Interviewer: The target is a DUF732 domain-containing protein from Synechococcus: MSSPMRAKPSSLLNSVKSDPGRAEQLCQQFNVINASGHSVYSSTGLGQVASSQELTTSDAEILITYVVGLHCPNVT

The starting nanobody, numbered sequentially along its chain, is: EVQLVESGGGLVQAGGSLRLSCVASGITLSEHPIAWYRQPPGNERDWVATIRKDIILYADSVKGRFTVSRDNAKNTLYLQMNSLEPEDTATYYCWDQGSNIWGQGTLVTVSS

A model of the two together, with the target as the first chain:
Amino acid sequence: MSSPMRAKPSSLLNSVKSDPGRAEQLCQQFNVINASGHSVYSSTGLGQVASSQELTTSDAEILITYVVGLHCPNVT
Amino acid sequence: EVQLVESGGGLVQAGGSLRLSCVASGITLSEHPIAWYRQPPGNERDWVATIRKDIILYADSVKGRFTVSRDNAKNTLYLQMNSLEPEDTATYYCWDQGSNIWGQGTLVTVSS
Repeated sequence: MSSPMRAKPSSLLNSVKSDPGRAEQLCQQFNVINASGHSVYSSTGLGQVASSQELTTSDAEILITYVVGLHCPNVT
Repeated sequence: EVQLVESGGGLVQAGGSLRLSCVASGITLSEHPIAWYRQPPGNERDWVATIRKDIILYADSVKGRFTVSRDNAKNTLYLQMNSLEPEDTATYYCWDQGSNIWGQGTLVTVSS
């Protein structure tokens, strides 16, 4: 097995793939988190994204990673 | 200071394989979100894959053909590229999200 990392259900990422406006809104939220002095992966950043998206923090990490990679590679 | 240095690019025939390396200094790769991007000639930079802790995500165009791995002892990120197609021709970059630093890139050319 070349990848030991767990796979995330495609339904989480499909909601962003099928809604480009949602991806842009997420990037805006991530920029606001950065402007407040926090990484999107900090406890504060993860907490805000998990709460606003009604996700576990684990699912929020996956969503952030996908959206930043594909749509907003300046987010930290 | 953060530095990322890619290597391993070259000329390869379609259907072939190539392994890229990204050697990092100034960060610990296991603790930072690190990504591979590629820029085809005359085109925008495209996301390829990201690794963060136990999460590995791939762009749909490379899923099943490319594999990211990490050697923490060497602080090195790898991109194993299999079943290469001419459309994979690009300069490949690694990117550290935490510091927003890019490597200089390594050129991969896939000929038919």

Designer: Every structure and binding effect discussed here is predicted by computation rather than measured.

Interviewer: What do W95Y/Q97F do in CDR3?

Designer: Computed binding goes down sharply. At the start, binder Trp95 rests against the target's Val68 and Pro73, and binder Gln97 hydrogen-bonds to the backbone of target Val75. Phenylalanine's side chain cannot make that bond, which may matter, but the variant has no reliable placement to inspect.

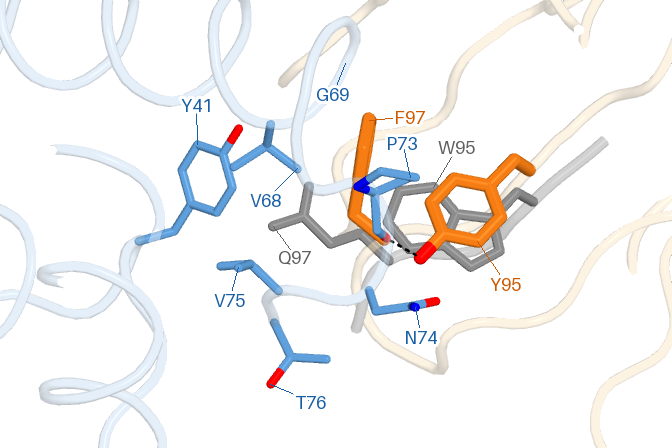
W95Y/Q97F near target Val68, Pro73 and Val75, with old side chains gray, new ones orange and target residues blue. These views use one predicted model apiece and draw its polar contacts as dashes; the discussion ignores those that don't recur across predictions.

Interviewer: And K53I/Y58N in CDR2?

Designer: They bring a large fall in computed binding. Binder Lys53 only grazes target Glu61 beforehand, and binder Tyr58 has no lasting contact. The variant cannot be placed with confidence, and those sparse contacts don't explain why.

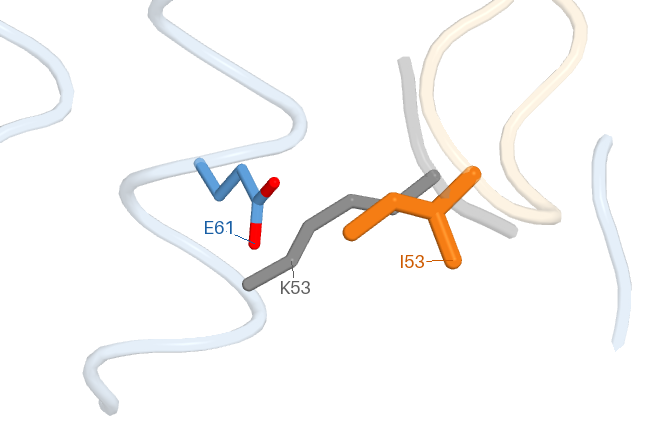
K53I beside target Glu61.

Interviewer: How about I34M/I55L, in CDR1 and CDR2?

Designer: Computed binding drops steeply. Binder position 34 stays off the target, and leucine at 55 meets the target's Glu61 and Ile62 as isoleucine does. Yet the nanobody shifts, its Gln97 now leaning on target Tyr41 instead of Val75. Even conservative mutations may alter how the loops sit.

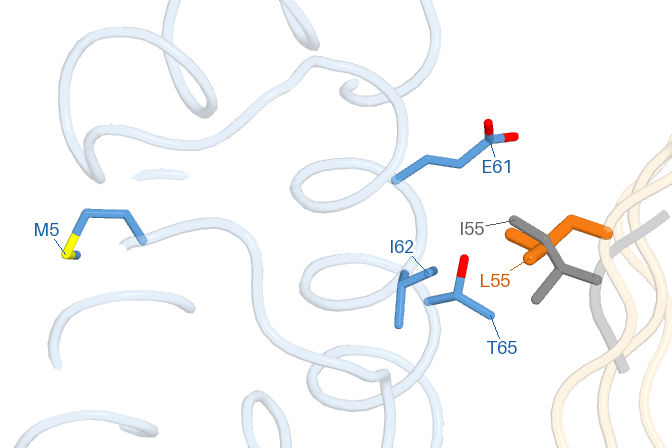
I55L with target Glu61, Ile62 and Thr65.

Interviewer: What comes of I55D/L57F/G98N?

Designer: Computed binding goes far down, with no dependable pose. The baseline's Ile55 and Leu57 together cover the target's helical Glu61, Ile62, Thr65 and Tyr66, while its Gly98 just brushes target Thr76. An aspartate beside that glutamate plausibly causes repulsion, though it isn't tested alone.

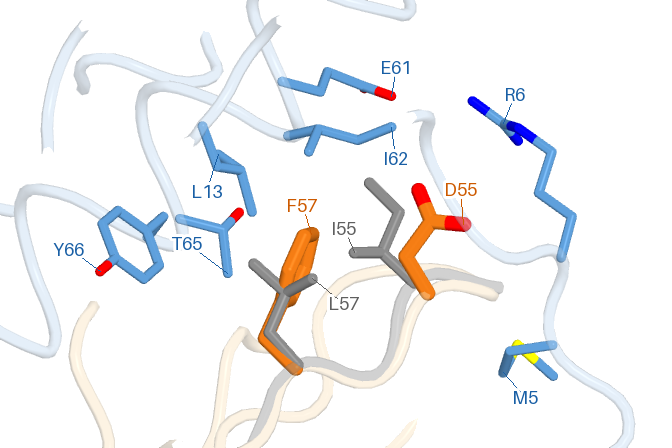
I55D/L57F laid onto the baseline pose, near target Glu61, Ile62 and Tyr66.

Interviewer: The next round is D54M/I56N/N100S.

Designer: It lowers computed binding greatly and leaves the placement uncertain. Methionine cannot keep the salt bridge from binder Asp54 to target Arg6, one possible cost. In the baseline, binder Ile56 has no stable contact, and binder Asn100 only skims the target's Pro73, Asn74 and Thr76.

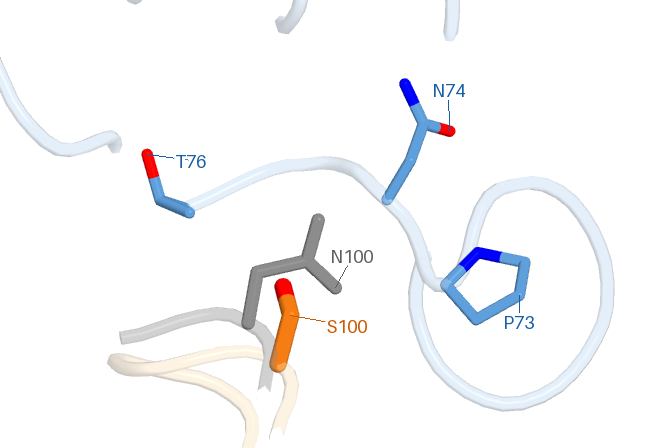
N100S near target Pro73, Asn74 and Thr76.

Interviewer: What about T50S/R52K/K53Y, all in CDR2?

Designer: Computed binding falls a long way, and no clear pose emerges. In the baseline, binder Thr50 sits against target Thr65, while binder Arg52 lies on target Tyr41 and forms a salt bridge with Glu61. Serine lacks threonine's methyl and lysine lacks arginine's flat end, so packing may suffer. The tyrosine at 53 could also contribute.

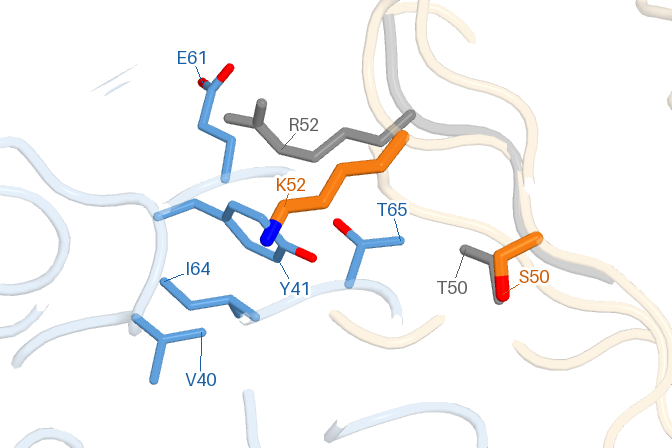
T50S/R52K laid onto the baseline pose, with target Tyr41, Glu61 and Thr65.

Interviewer: And I56F/Q97V?

Designer: The result is much lower computed binding. Binder position 56 still makes no regular contact, but the nanobody docks differently. Its residue 97 leaves target Val75, giving up the backbone hydrogen bond, and settles on the target's Thr65, Tyr66 and Leu70.

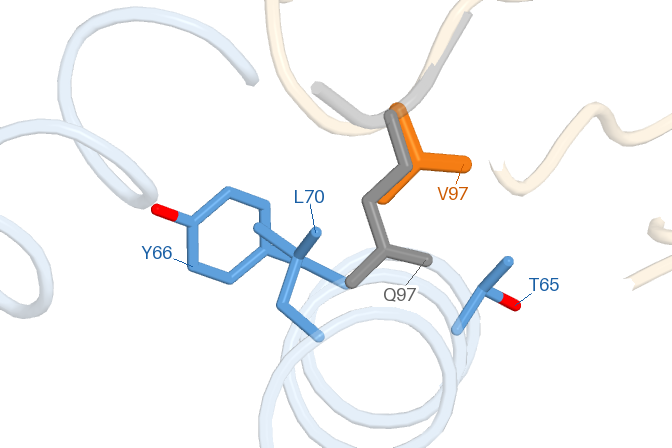
Q97V by target Thr65, Tyr66 and Leu70, with the old binder laid onto the new pose.

Interviewer: How does R52K/Q97M fare?

Designer: Computed binding again drops heavily, in a changed pose. Binder residue 52 moves from the target's Tyr41 and Glu61 to Pro73, and binder Met97 lands on the same helical patch as the valine. A hydrophobic residue at 97 may encourage this other arrangement.

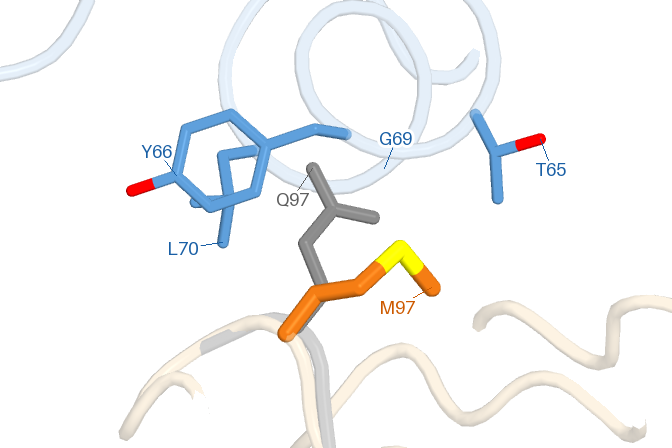
Q97M by target Thr65, Tyr66 and Leu70, with the old binder laid onto the new pose.

Interviewer: What happens with P33G/I55D/L57R?

Designer: Computed binding plunges, without a trustworthy pose. Glycine removes the CDR1 proline ring that touches target Tyr41, and both hydrophobic binder residues over target Ile62 become charged. Burying those charges is probably costly, although the mutations aren't separated.

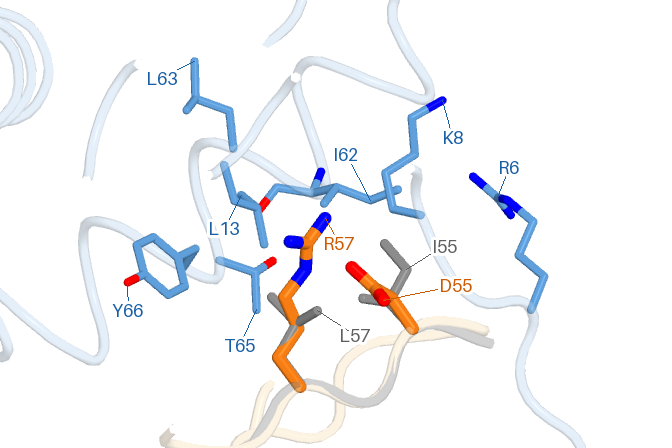
I55D/L57R laid onto the baseline pose, near target Ile62, Thr65 and Tyr66.

Interviewer: And R52Y/K53R?

Designer: Computed binding goes down, so the starting design remains the baseline. Binder Tyr52 keeps the contact with target Tyr41 but loses the salt bridge to Glu61, which binder Arg53 now makes. Binder Gln97 also reaches target Tyr41. Relocating the charge pair apparently isn't enough here.

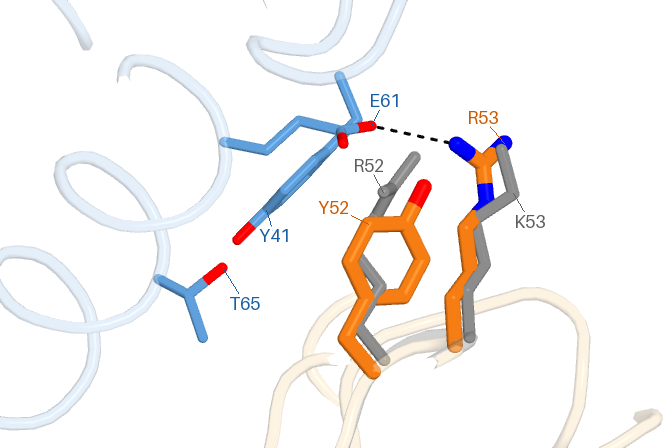
R52Y/K53R with target Tyr41, Glu61 and Thr65.

Interviewer: What does P33N/R52L give?

Designer: A large decrease in computed binding, with the docking unresolved. Both binder side chains that lie against target Tyr41 change, and leucine cannot pair with the charge of target Glu61. Disturbing these together may be the cause.

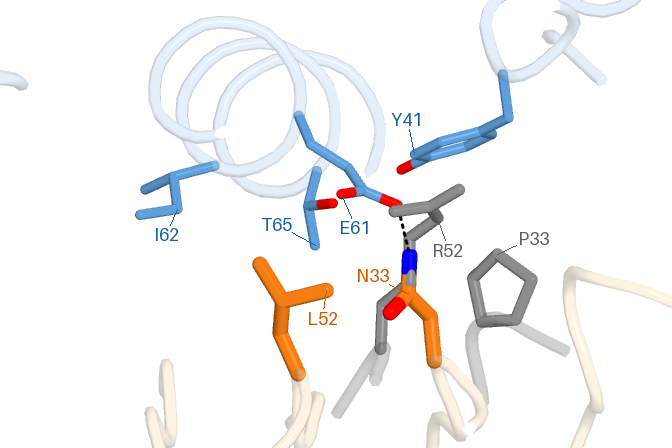
P33N/R52L near target Tyr41 and Glu61.

Interviewer: How about P33G/N100Q?

Designer: Computed binding goes up, and this becomes the baseline. Binder Gln100, longer than asparagine, hydrogen-bonds to the backbone of target Pro73 and lies against Asn74 and Thr76. That reach may outweigh the losses, though neither mutation is isolated. Binder Gly33 lets go of target Tyr41, and the binder's Tyr37, Trp95 and Gln97 lose packing against target Pro73, Val68 and Val75, respectively.

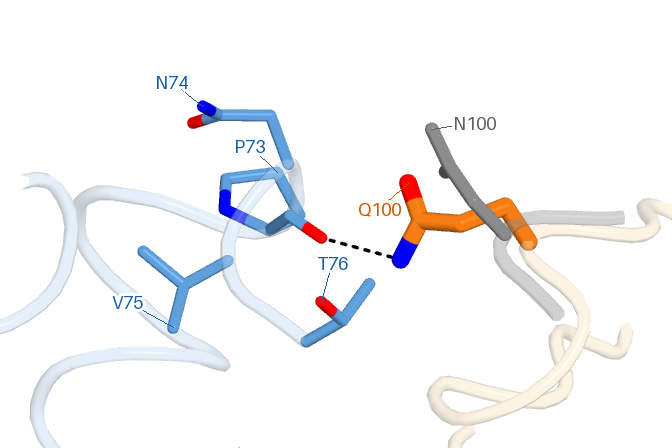
N100Q with target Pro73, Asn74 and Thr76.

Interviewer: From there, what do W95F/G98L do?

Designer: They raise computed binding, and both carry forward. Binder Phe95 keeps the contact with target Pro73 using a smaller ring, and binder Leu98 just reaches target Thr76. Binder Tyr37 loses its packing against target Gly69. These modest changes don't clearly explain the gain.

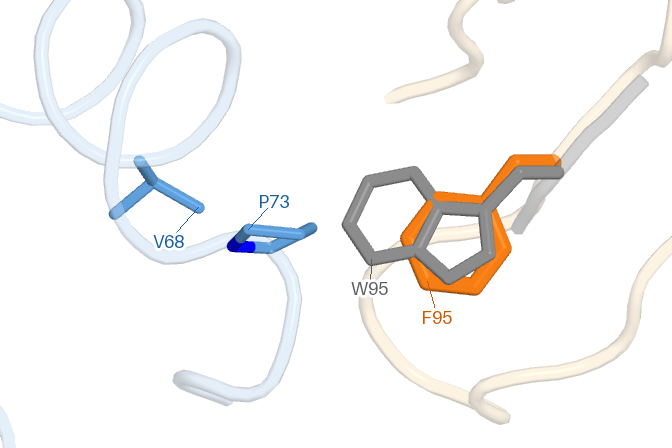
W95F beside target Val68 and Pro73.

Interviewer: And T50S/R52I?

Designer: Down goes computed binding, by a wide margin. Binder Ser50 scarcely meets target Thr65, and binder Ile52 trades target Tyr41 and the Glu61 salt bridge for packing along Glu61, Ile62 and Thr65. The nanobody shifts, and its Gln97 gains a hydrogen bond to target Thr65. However, its Tyr37 loses the bond to target Gly69, and its Lys53 loses a salt bridge to target Glu61 present in this baseline.

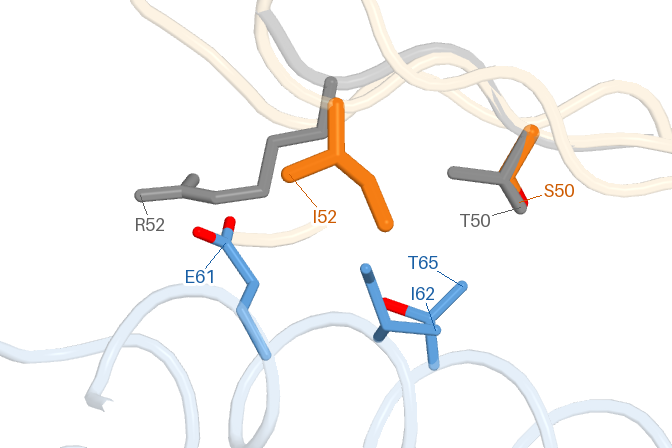
T50S/R52I by target Glu61, Ile62 and Thr65, with the old binder laid onto the new pose.

Interviewer: What follows from D54T/F95Y/Q100H?

Designer: Computed binding declines. Binder position 54 is off the target both before and after. Binder Tyr95 gains a hydrogen bond to the backbone of target Pro73, while binder residue 100 switches its bond from there to target Asn74. Binder Gln97 loses its bond to target Val75, so the rearranged network may fit this loop less well.

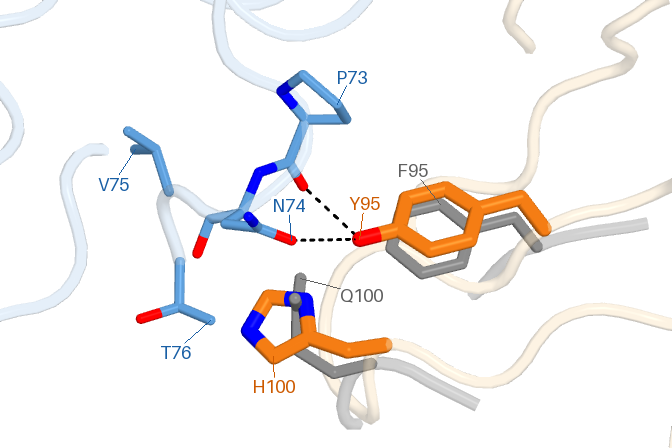
F95Y/Q100H with target Pro73, Asn74, Val75 and Thr76.

Interviewer: What about K53Y/L57W?

Designer: Computed binding sinks far below the baseline, with no convincing placement. Tyrosine cannot keep binder Lys53's salt bridge to target Glu61, and tryptophan may be too bulky where binder Leu57 meets the target's Thr65 and Tyr66.

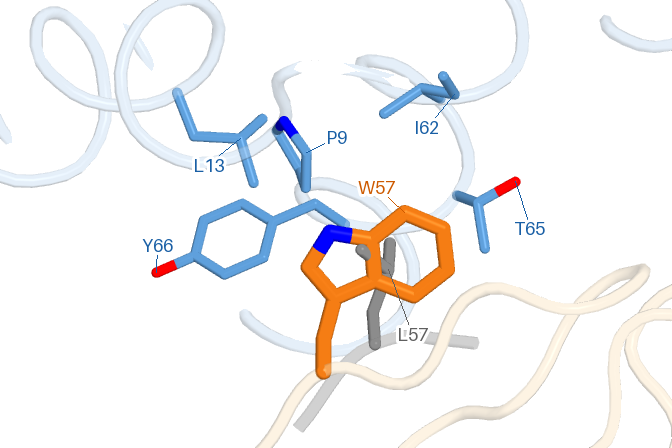
L57W near target Ile62, Thr65 and Tyr66.

Interviewer: And K53Y/I56D?

Designer: This also sends computed binding sharply down. Binder Tyr53 touches target Glu61 without the charge pairing, and a new hydrogen bond from binder Gln97 to target Tyr41 doesn't compensate. The lost bridge is a plausible cause, though binder Asp56, while off the target, could unsettle CDR2.

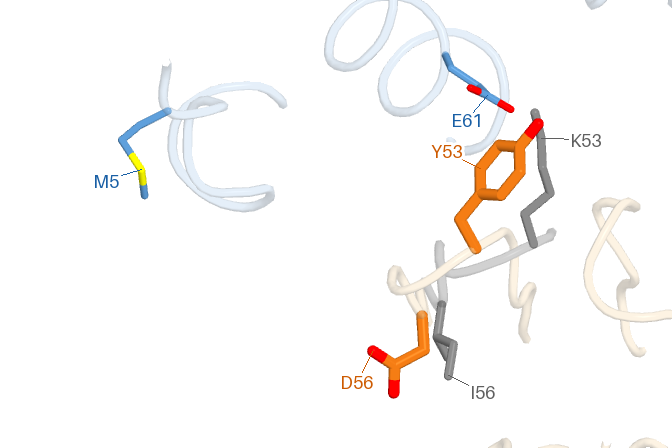
K53Y/I56D with target Met5 and Glu61.

Interviewer: How does S30G/G33P/R52Y turn out?

Designer: Computed binding rises, and the mutations are kept. Binder position 30 stays clear of the target, while the restored Pro33 regains target Tyr41. Binder Tyr52 gives up arginine's salt bridge but lies against target Tyr41 and Glu61, whose charge binder Lys53 still pairs with. The binder's Leu57 and Leu98 gain packing on target Ile62 and Thr76, respectively, as its Gln97 leaves target Tyr41. R52Y also appears in a losing round, so its value may depend on its neighbors.

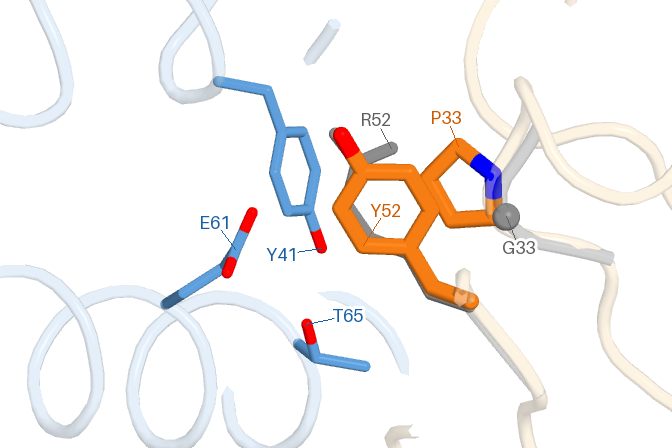
G33P/R52Y with target Tyr41, Glu61 and Thr65.

Interviewer: Which design is best overall?

Designer: That one, carrying S30G/R52Y/W95F/G98L/N100Q. Its computed binding is far above the start's, and its interface is confidently predicted. The sequence is: EVQLVESGGGLVQAGGSLRLSCVASGITLGEHPIAWYRQPPGNERDWVATIYKDIILYADSVKGRFTVSRDNAKNTLYLQMNSLEPEDTATYYCFDQLSQIWGQGTLVTVSS

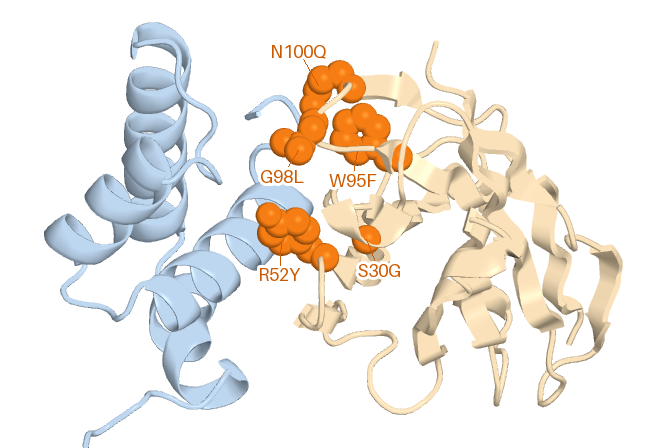
The final complex, with the target pale blue, the binder pale orange and side chains that differ from the start as orange spheres.

Interviewer: So what does this target want from a binder?

Designer: The predictions favor compact, uncharged side chains against its helical Ile62, Thr65 and Tyr66, supplied by the binder's Thr50, Ile55 and Leu57. They favor rings at binder positions 33 and 52 against target Tyr41, with a positive charge at 53 for target Glu61. The framework contributes too: binder Trp47 covers target Tyr66, Gly69 and Leu70, binder Tyr37 bonds to the backbone of target Gly69, and binder Asp60 pairs with target Lys17.

In CDR3, they favor phenylalanine at 95 on target Pro73, glutamine at 97 by target Val68, leucine at 98 on target Thr76, and a glutamine at 100 long enough to bond to the target loop's backbone. They disfavor designs with charges at binder positions 55 or 57, aromatics at 57, hydrophobic residues at 97, or no positive charge at 53. Since every round combines mutations, each of these preferences remains an inference.